# Side-chain preferences of a nanobody against a DUF1801 protein

The target is a DUF1801 domain-containing protein from Flavobacteriaceae: MVNHQSKIYEQLLKISDEQKQQDCFTLLDLMAEITGEEPKLWHGQMIGFGSYSYKYNSGREGEWFLTGFCPRKNNLVIYIVAGFKAYDEILADFGVYKTGSSCLYINALKDIKMDKLKLLIEKSVQHMRTKYNIKV

The starting binder is a nanobody: QVQLVQSGGGLVQAGGSLRLSCAASVRLDDLFFVGWYRQAPGKQRELVADISFDGYKLYADSGKGRFTISRDNAKNTVYLQMNRLKPEDTAVYYCHAGLGGFLGEEAWGQGTQVTVSS

Predicted structure:
């Protein structure tokens, strides 16, 4: 059995940028608080919390996390799995960020509103739990 | 609506190579995964390989070590390089994409024939 917390701490402690390292530990604590889940290492680099099961008509199936983050060389990725189309009000005065389909890209937590980030993660996790009938 | 346009394929001798291409009508970052299934006559459709939005690659055992999946985000295109082809690789190959957990939708290309002669 892989000890996910130990591996995650090892990977985060290797981050040379002290602000990014601190931001990652802040996200670790925040997402654990929001989800009530322990972090797990996904695909060797993404730190994810909780899980849901998916199955497409093709038979393609698996598990994915409810939320998570990944430190990258030039930014920090926060995974808002439910996407962004329902959250325009939260994002209106959010700070400096970019979005993809389910990814929120930031340079540092100081560049965004932490209360709004918490709300965004909470709503995304709640939506996914409801959609996939996940009991806490 | 996501469209997947396939190219490549054809007839090749055993031991040869082919590269399949699949161009998406949206950015690849908007897809949860994209890749290929194949279906030989009288067989069930089976996964060959796919690549997720974060770059993680999944390979079926049948092509592992011979097939390589890759993507070019600038062209919204995913490639399957198939080397050392065998007659049992003969099938119709279908590009396939998942649209993400929120929607749970998927898209299919129209298929391309790959025929490997001995």
């Amino acid at each position: 059995m892989v000890n996910h917390q130990s591996k995650i701490y090892e990977q985060l402690l290797k981050i040379s940028d002290e602000q990014k390292q601190q931001d990652c530990f802040t996200l670790l604590d925040l997402m654990a608080e929001i989800t009530g889940e322990e972090p797990k290492l996904w695909h060797g680099q993404m730190i994810g919390f909780g899980s849901y099961s998916y199955k497409y008509n093709s038979g393609r199936e698996g598990e994915w996390f409810l939320t998570g983050f990944c430190p990258r060389k030039n930014n920090l990725v926060i995974y808002i799995v439910a996407g962004f189309k329902a959250y325009d009000e939260i994002l209106a005065d959010f700070g400096v960020y970019k979005t993809g389909s389910s990814c929120l890209y930031i340079n540092a937590l100081k560049d965004i509103k932490m209360d709004k980030l918490k709300l965004l993660i909470e709503k995304s996790v709640q939506h996914m739990r409801t959609k996939y009938n996940i009991k806490v | 609506q996501v469209q997947l346009v396939q190219s490549g394929g054809g007839l090749v001798q055993a031991g040869g190579s082919l590269r399949l291409s699949c161009a998406a009508s949206v950015r690849l970052d908007d897809l949860f995964f994209v890749g290929w299934y194949r279906q030989a006559p009288g067989k069930q459709r089976e996964l060959v390989a796919d690549i997720s939005f974060d770059g993680y690659k999944l390979y079926a055992d049948s092509g592992k070590g011979r097939f390589t999946i890759s993507r070019d985000n600038a062209k919204n295109t995913v490639y399957l390089q198939m080397n050392r082809l065998k007659p049992e690789d003969t099938a119709v190959y279908y590009c396939h994409a998942g649209l993400g957990g929120f929607l749970g939708e998927e898209a299919w290309g129209q298929g391309t024939q790959v025929t490997v002669s001995s």

The starting design covers a largely aromatic patch formed by the target's strand residues Met46, Tyr54, Tyr56, Trp64 and Tyr79. Around it lie polar target residues, including His43, Asn57, Ser58, Arg60 and Ser101. All three CDRs and part of the framework make contact. Residues are numbered sequentially along each chain, without an antibody numbering scheme.

Every structure and every verdict on binding here comes from computation, not measurement. Each mutant carries one binder edit and is compared with the incumbent, the best design up to that point.

## The CDR3 loop

The first mutant is Glu106Asp. The glutamate lies against target Tyr56 and Asn57, and hydrogen-bonds to Ser58 and to the backbone of Asn57 and Ser58. Predicted affinity is essentially unchanged, and the starting design remains the incumbent. Aspartate keeps the Tyr56 contact and both backbone bonds, suggesting that a shorter carboxylate can do the essential work.

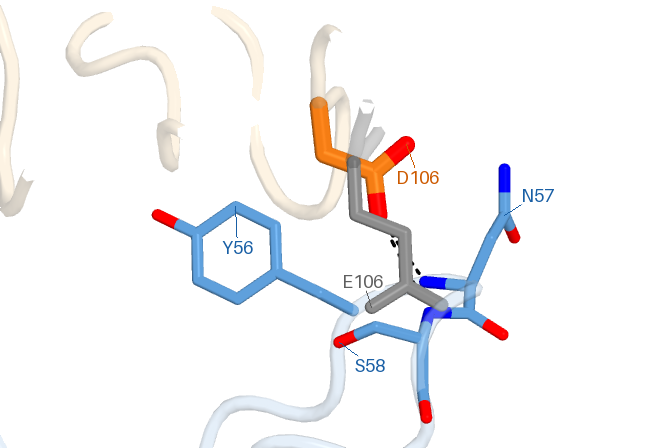
Glu106Asp beside target Tyr56, Asn57 and Ser58, with the old side chain in gray, the new one in orange and target residues in blue. Only one of the repeated predictions is pictured each time, with dashes for its possible hydrogen bonds; the description keeps to bonds found in a majority of the models.

Gly100Met adds a side chain where the binder only grazes target Tyr56. Predicted affinity rises, and this mutant becomes the incumbent. Methionine reaches target Val81 and Ser102, while binder Glu106 gains a hydrogen bond to target Asn57. The flexible, nonpolar chain probably covers surface that glycine leaves unused.

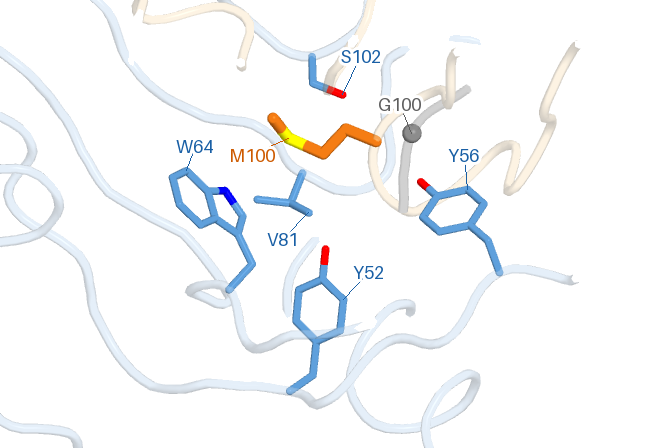
Gly100Met with target Tyr52, Tyr56, Trp64, Val81 and Ser102.

## CDR2 and the surface around target His43 and Met46

Phe53Pro replaces a ring that rests against target Met46, Trp64 and Tyr79. Predicted affinity falls. Of those partners proline keeps only Met46, and the bond from binder Asp54 to target His43 disappears. New hydrogen bonds form, including one from the proline backbone to target Arg72, but they apparently cannot make up for the lost aromatic packing.

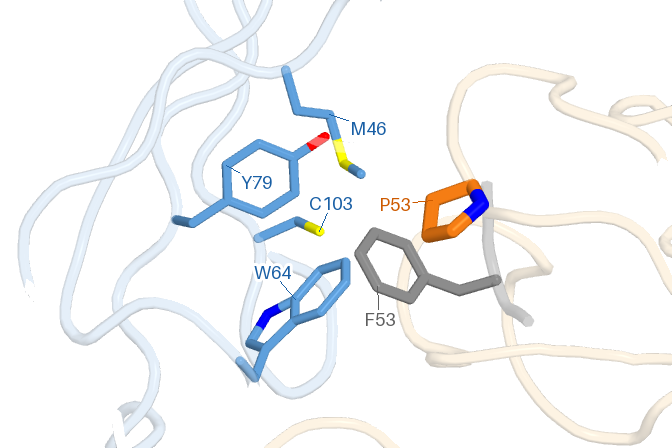
Phe53Pro with target Met46, Trp64, Tyr79 and Cys103.

The binder's Tyr56 leans on target His43, and Tyr56Ser removes its ring. The result is a fall in predicted affinity. Serine finds no lasting partner, and the binder's Phe53 and Tyr37 lose touch with target Tyr79 and Ser58, respectively. The tyrosine may therefore help seat the binder as well as cover the histidine.

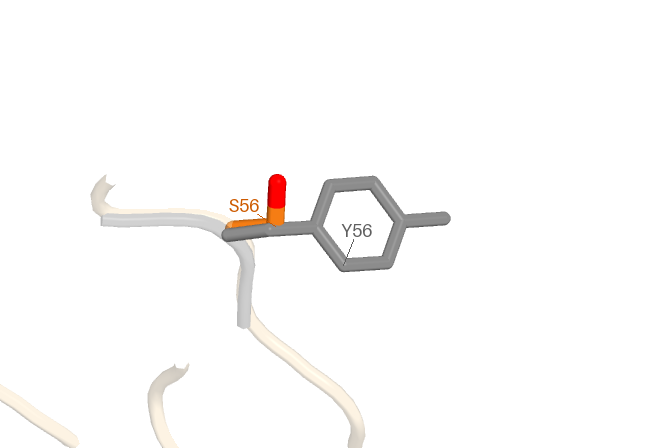
Tyr56Ser, with the old binder laid onto the new pose and no target residue near enough to draw.

Phe53Trp enlarges the ring that meets target Met46, Trp64 and Tyr79. Predicted affinity falls sharply. The mutant cannot be placed reliably on the target, so its contacts are unknown. Taken with the proline result, this suggests a space that rewards a phenyl ring but cannot easily hold an indole.

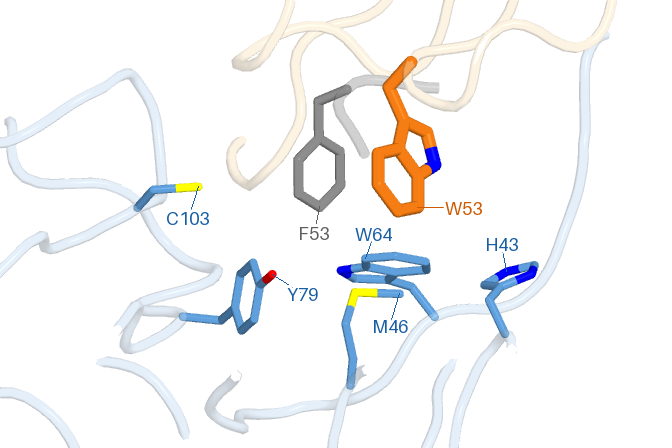
Phe53Trp with target His43, Met46, Trp64, Tyr79 and Cys103.

Asp54Lys reverses the charge of a residue that hydrogen-bonds to target His43 and touches Met46. A steep fall in predicted affinity follows, and no dependable binding arrangement emerges. A long, positively charged side chain may be poorly suited to this histidine and its nonpolar neighbour.

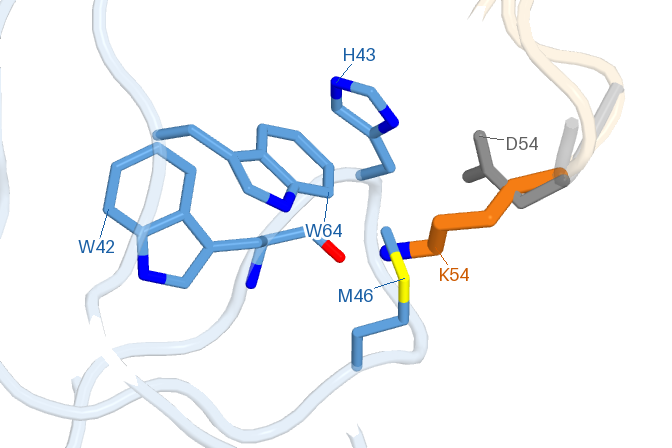
Asp54Lys laid onto the earlier design's pose, with target Trp42, His43, Met46 and Trp64.

## The aromatic patch and its borders

In CDR1, Phe32Trp alters a ring lying against target Tyr54 and Trp64. Predicted affinity falls by a wide margin. Tryptophan retains Trp64 but loses Tyr54, so the larger ring seems unable to sit between both partners as phenylalanine does.

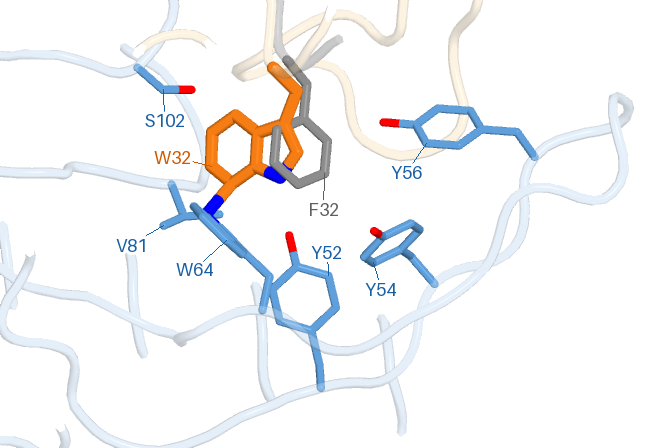
Phe32Trp with target Tyr52, Tyr54, Tyr56, Trp64, Val81 and Ser102.

Glu106Thr removes the carboxylate that, in the incumbent, bonds to target Asn57 and its backbone while lying alongside Tyr56. Here predicted affinity falls heavily, and the position of the binder becomes uncertain. Since aspartate is tolerated in the starting design, the likely problem is that a short, neutral, branched residue cannot stand in for a carboxylate at this loop.

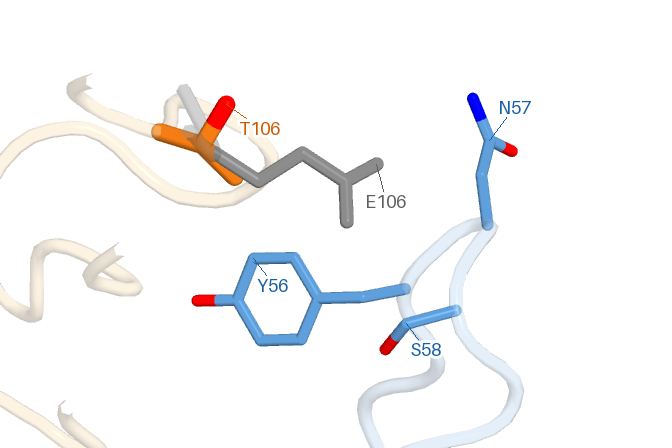
Glu106Thr with target Tyr56, Asn57 and Ser58.

Gly101Asp puts a charge on a CDR3 residue whose backbone hydrogen-bonds to target Lys131. Predicted affinity holds level, and the edit is not kept. Aspartate forms a salt bridge with the lysine, but the binder loses its Tyr37 contact with target Ser58 and its Glu106 side-chain bond to target Asn57. These changes may roughly cancel.

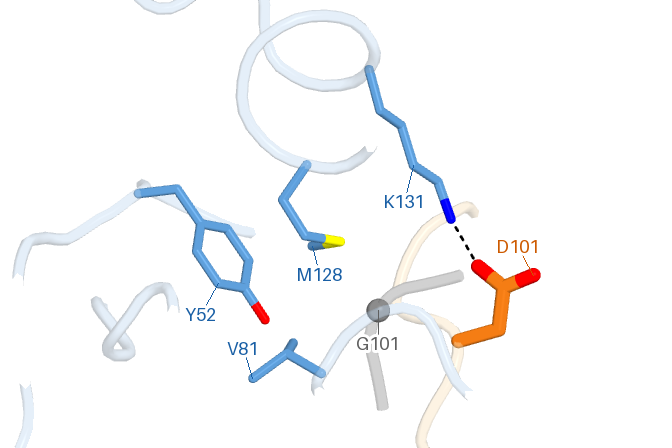
Gly101Asp with target Tyr52, Val81, Met128 and Lys131.

Asp54Leu exchanges the acid that meets target His43 and Met46 for a nonpolar residue of similar size. There is little change in predicted affinity, so the incumbent stands. Leucine still touches His43 without the hydrogen bond, and binder Glu106 gains contact with target Ser58 as binder Tyr37 loses it. The negative charge thus appears dispensable, which points to lysine's length or positive charge as the earlier difficulty.

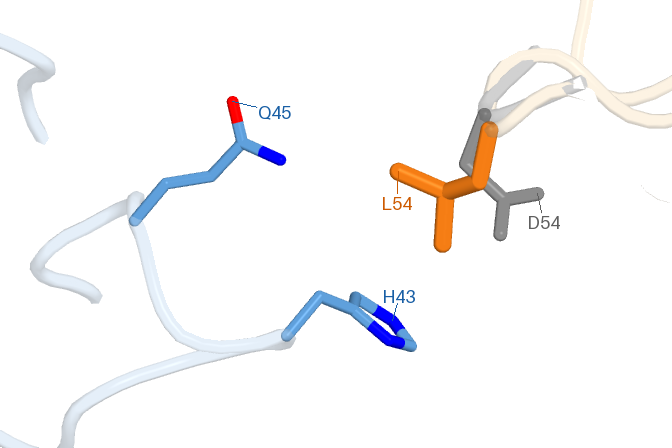
Asp54Leu, with the old binder laid onto the new pose, beside target His43 and Gln45.

Phe32Tyr adds a single hydroxyl to the ring that contacts target Tyr54 and Trp64. Predicted affinity falls steeply, and the modelling settles on no trustworthy complex. As with tryptophan, the extra bulk may not fit, and burying a hydroxyl without a partner would add to the cost.

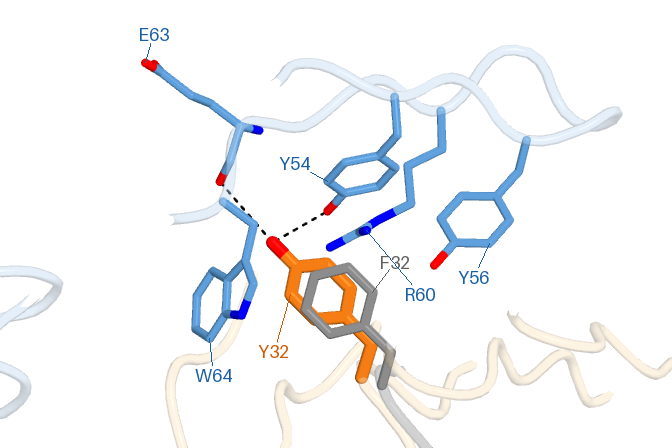
Phe32Tyr with target Tyr54, Tyr56, Arg60, Glu63 and Trp64.

Gly101Ala adds a methyl group to the residue whose backbone bonds to target Lys131. Predicted affinity stays about where it was, and glycine is retained. The backbone now bonds to target Tyr132, while binder Met100 loses target Val81. With both alanine and aspartate tolerated, this position seems fairly permissive.

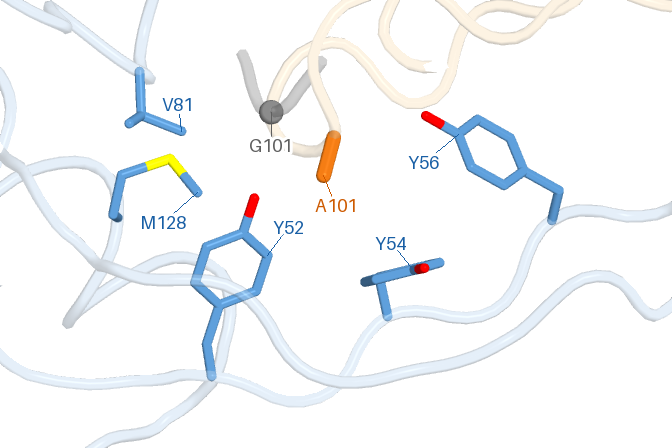
Gly101Ala with target Tyr52, Tyr54, Tyr56, Val81 and Met128.

Tyr56Gly strips away the binder side chain that covers target His43. With this edit, predicted affinity falls. Glycine makes no persistent contact, and the pattern seen with serine returns: binder Phe53 trades target Tyr79 for His43, and binder Tyr37 leaves target Ser58. The agreement supports a role for the ring in holding the binder in position.

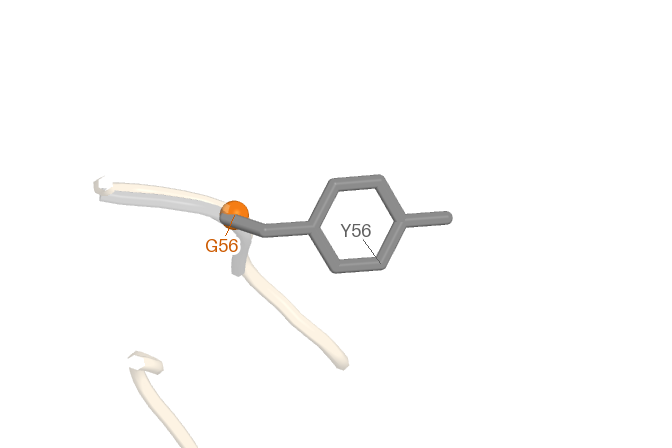
Tyr56Gly, with the old binder laid onto the new pose and no target residue within drawing range.

## CDR1 and the surroundings of target Tyr56

Phe33Leu replaces a ring that rests against target Tyr56 and Arg60. Predicted affinity rises substantially, and the mutant, which also carries Met100, becomes the incumbent. Leucine keeps both partners and adds target Tyr54, while binder His96 gains contact with target Tyr56. The smaller, branched side chain probably lets the two surfaces nest more closely.

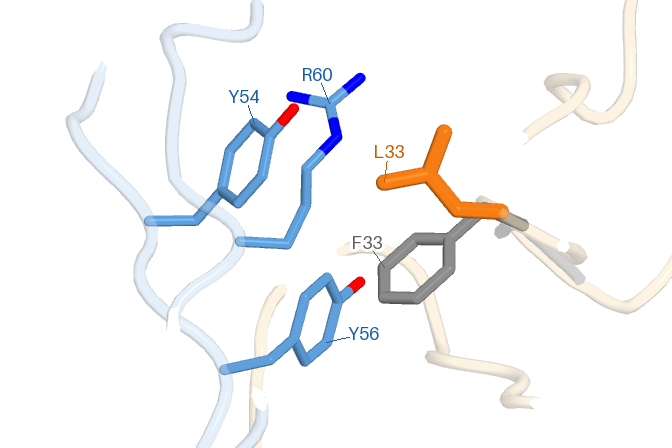
Phe33Leu with target Tyr54, Tyr56 and Arg60.

Asp30Leu changes a residue that lies against target Gly100 and Ser101 and hydrogen-bonds to Ser101 through both side chain and backbone. The fall in predicted affinity is large. Leucine only brushes the loop, and the hydrogen bonds are gone. Its side chain cannot accept a bond from the target backbone, a plausible cause of the loss.

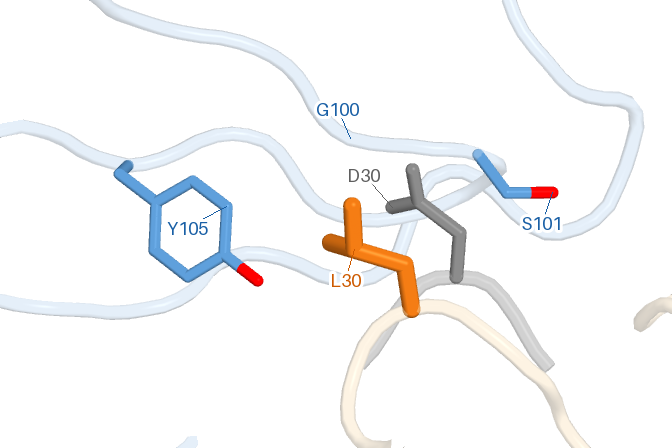
Asp30Leu with target Gly100, Ser101 and Tyr105.

Gly104Pro stiffens CDR3 at a residue with no regular target contact. Predicted affinity hardly moves, and the edit is not carried forward. Proline meets target Tyr56 and binder Phe102 gains target His127 and Lys131, but binder Phe32 loses target Tyr56. Contact seems to be redistributed without a net benefit.

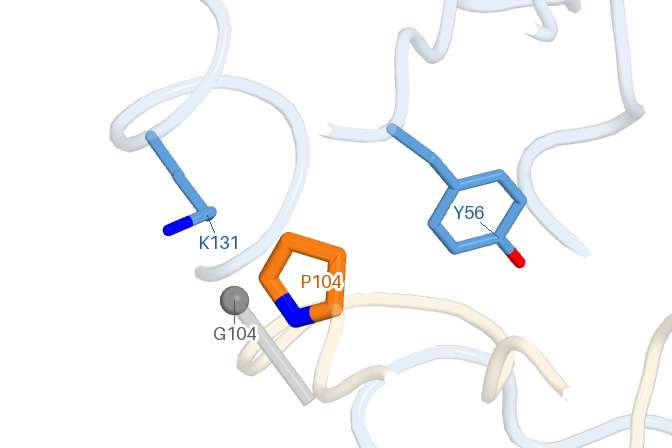
Gly104Pro with target Tyr56 and Lys131.

Asp30Asn keeps the shape of the residue bound to the target's Gly100–Ser101 loop but removes its charge. Predicted affinity falls markedly. Asparagine touches Ser101 without hydrogen-bonding to it, and binder His96 loses target Tyr56, although new bonds appear elsewhere. Together with the leucine result, this suggests that the loop needs the carboxylate itself, and that similar size or polarity is not enough.

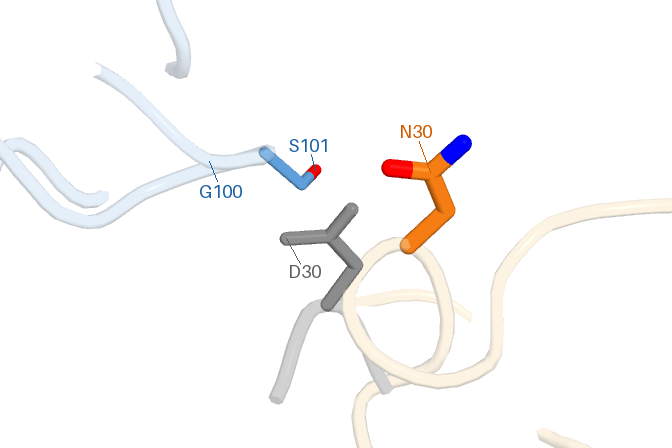
Asp30Asn with target Gly100 and Ser101.

Phe32Asp substitutes an acid for the ring that now contacts target Tyr54, Tyr56 and Trp64. Once more predicted affinity falls a long way, leaving no credible placement of the binder. Aspartate would give up aromatic packing and bring a charge into largely nonpolar surroundings, either of which could explain the result.

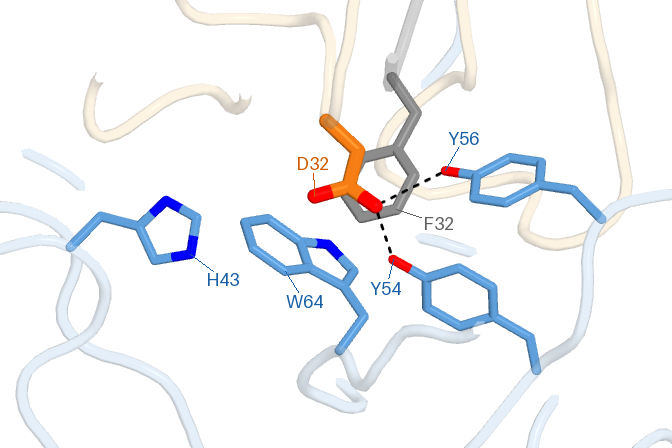
Phe32Asp with target His43, Tyr54, Tyr56 and Trp64.

## What the target asks of a binder

The best design overall is Phe33Leu/Gly100Met: QVQLVQSGGGLVQAGGSLRLSCAASVRLDDLFLVGWYRQAPGKQRELVADISFDGYKLYADSGKGRFTISRDNAKNTVYLQMNRLKPEDTAVYYCHAGLMGFLGEEAWGQGTQVTVSS

Its predicted affinity is far above that of the starting design, although the modelled interface is only moderately certain.

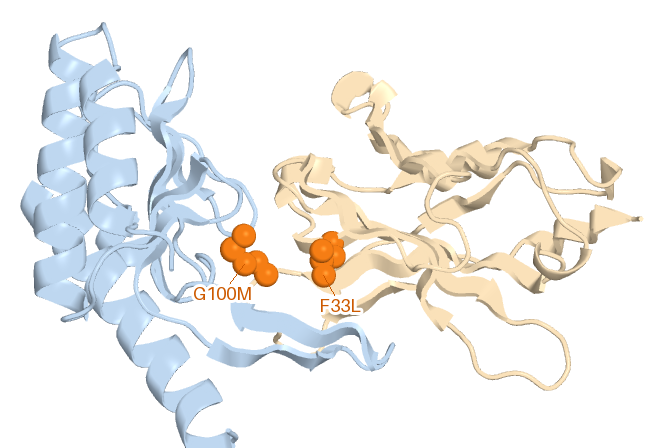
The final complex, with the target in pale blue, the binder in pale orange and the side chains that differ from the start as orange spheres.

The predictions favor closely fitted nonpolar side chains over the target's aromatic patch. Binder position 32 prefers phenylalanine against target Tyr54, Tyr56 and Trp64, and position 53 prefers it against Met46, Trp64 and Tyr79. Position 33 does better with leucine than with phenylalanine. Methionine at 100 extends the covered surface, meeting target Trp64, Val81 and Ser102 in the final model.

Around this core, the predictions favor aspartate at binder position 30 for the target's Ser101 loop, either acid at 106 for the Asn57–Ser58 backbone, and tyrosine at 56 against target His43. The salt bridge from binder Asp50 to target Arg60 and the framework contacts with target Ser58 are present in the final model, but no edit tests them directly. Binder positions 101 and 104 tolerate the substitutions tried, and 54 accepts leucine, all without gain.

The changes to avoid, on these predictions, are larger rings at binder positions 32 and 53, an acid at 32, proline at 53, lysine at 54, very small residues at 56, and loss of the carboxylate at 30 or 106.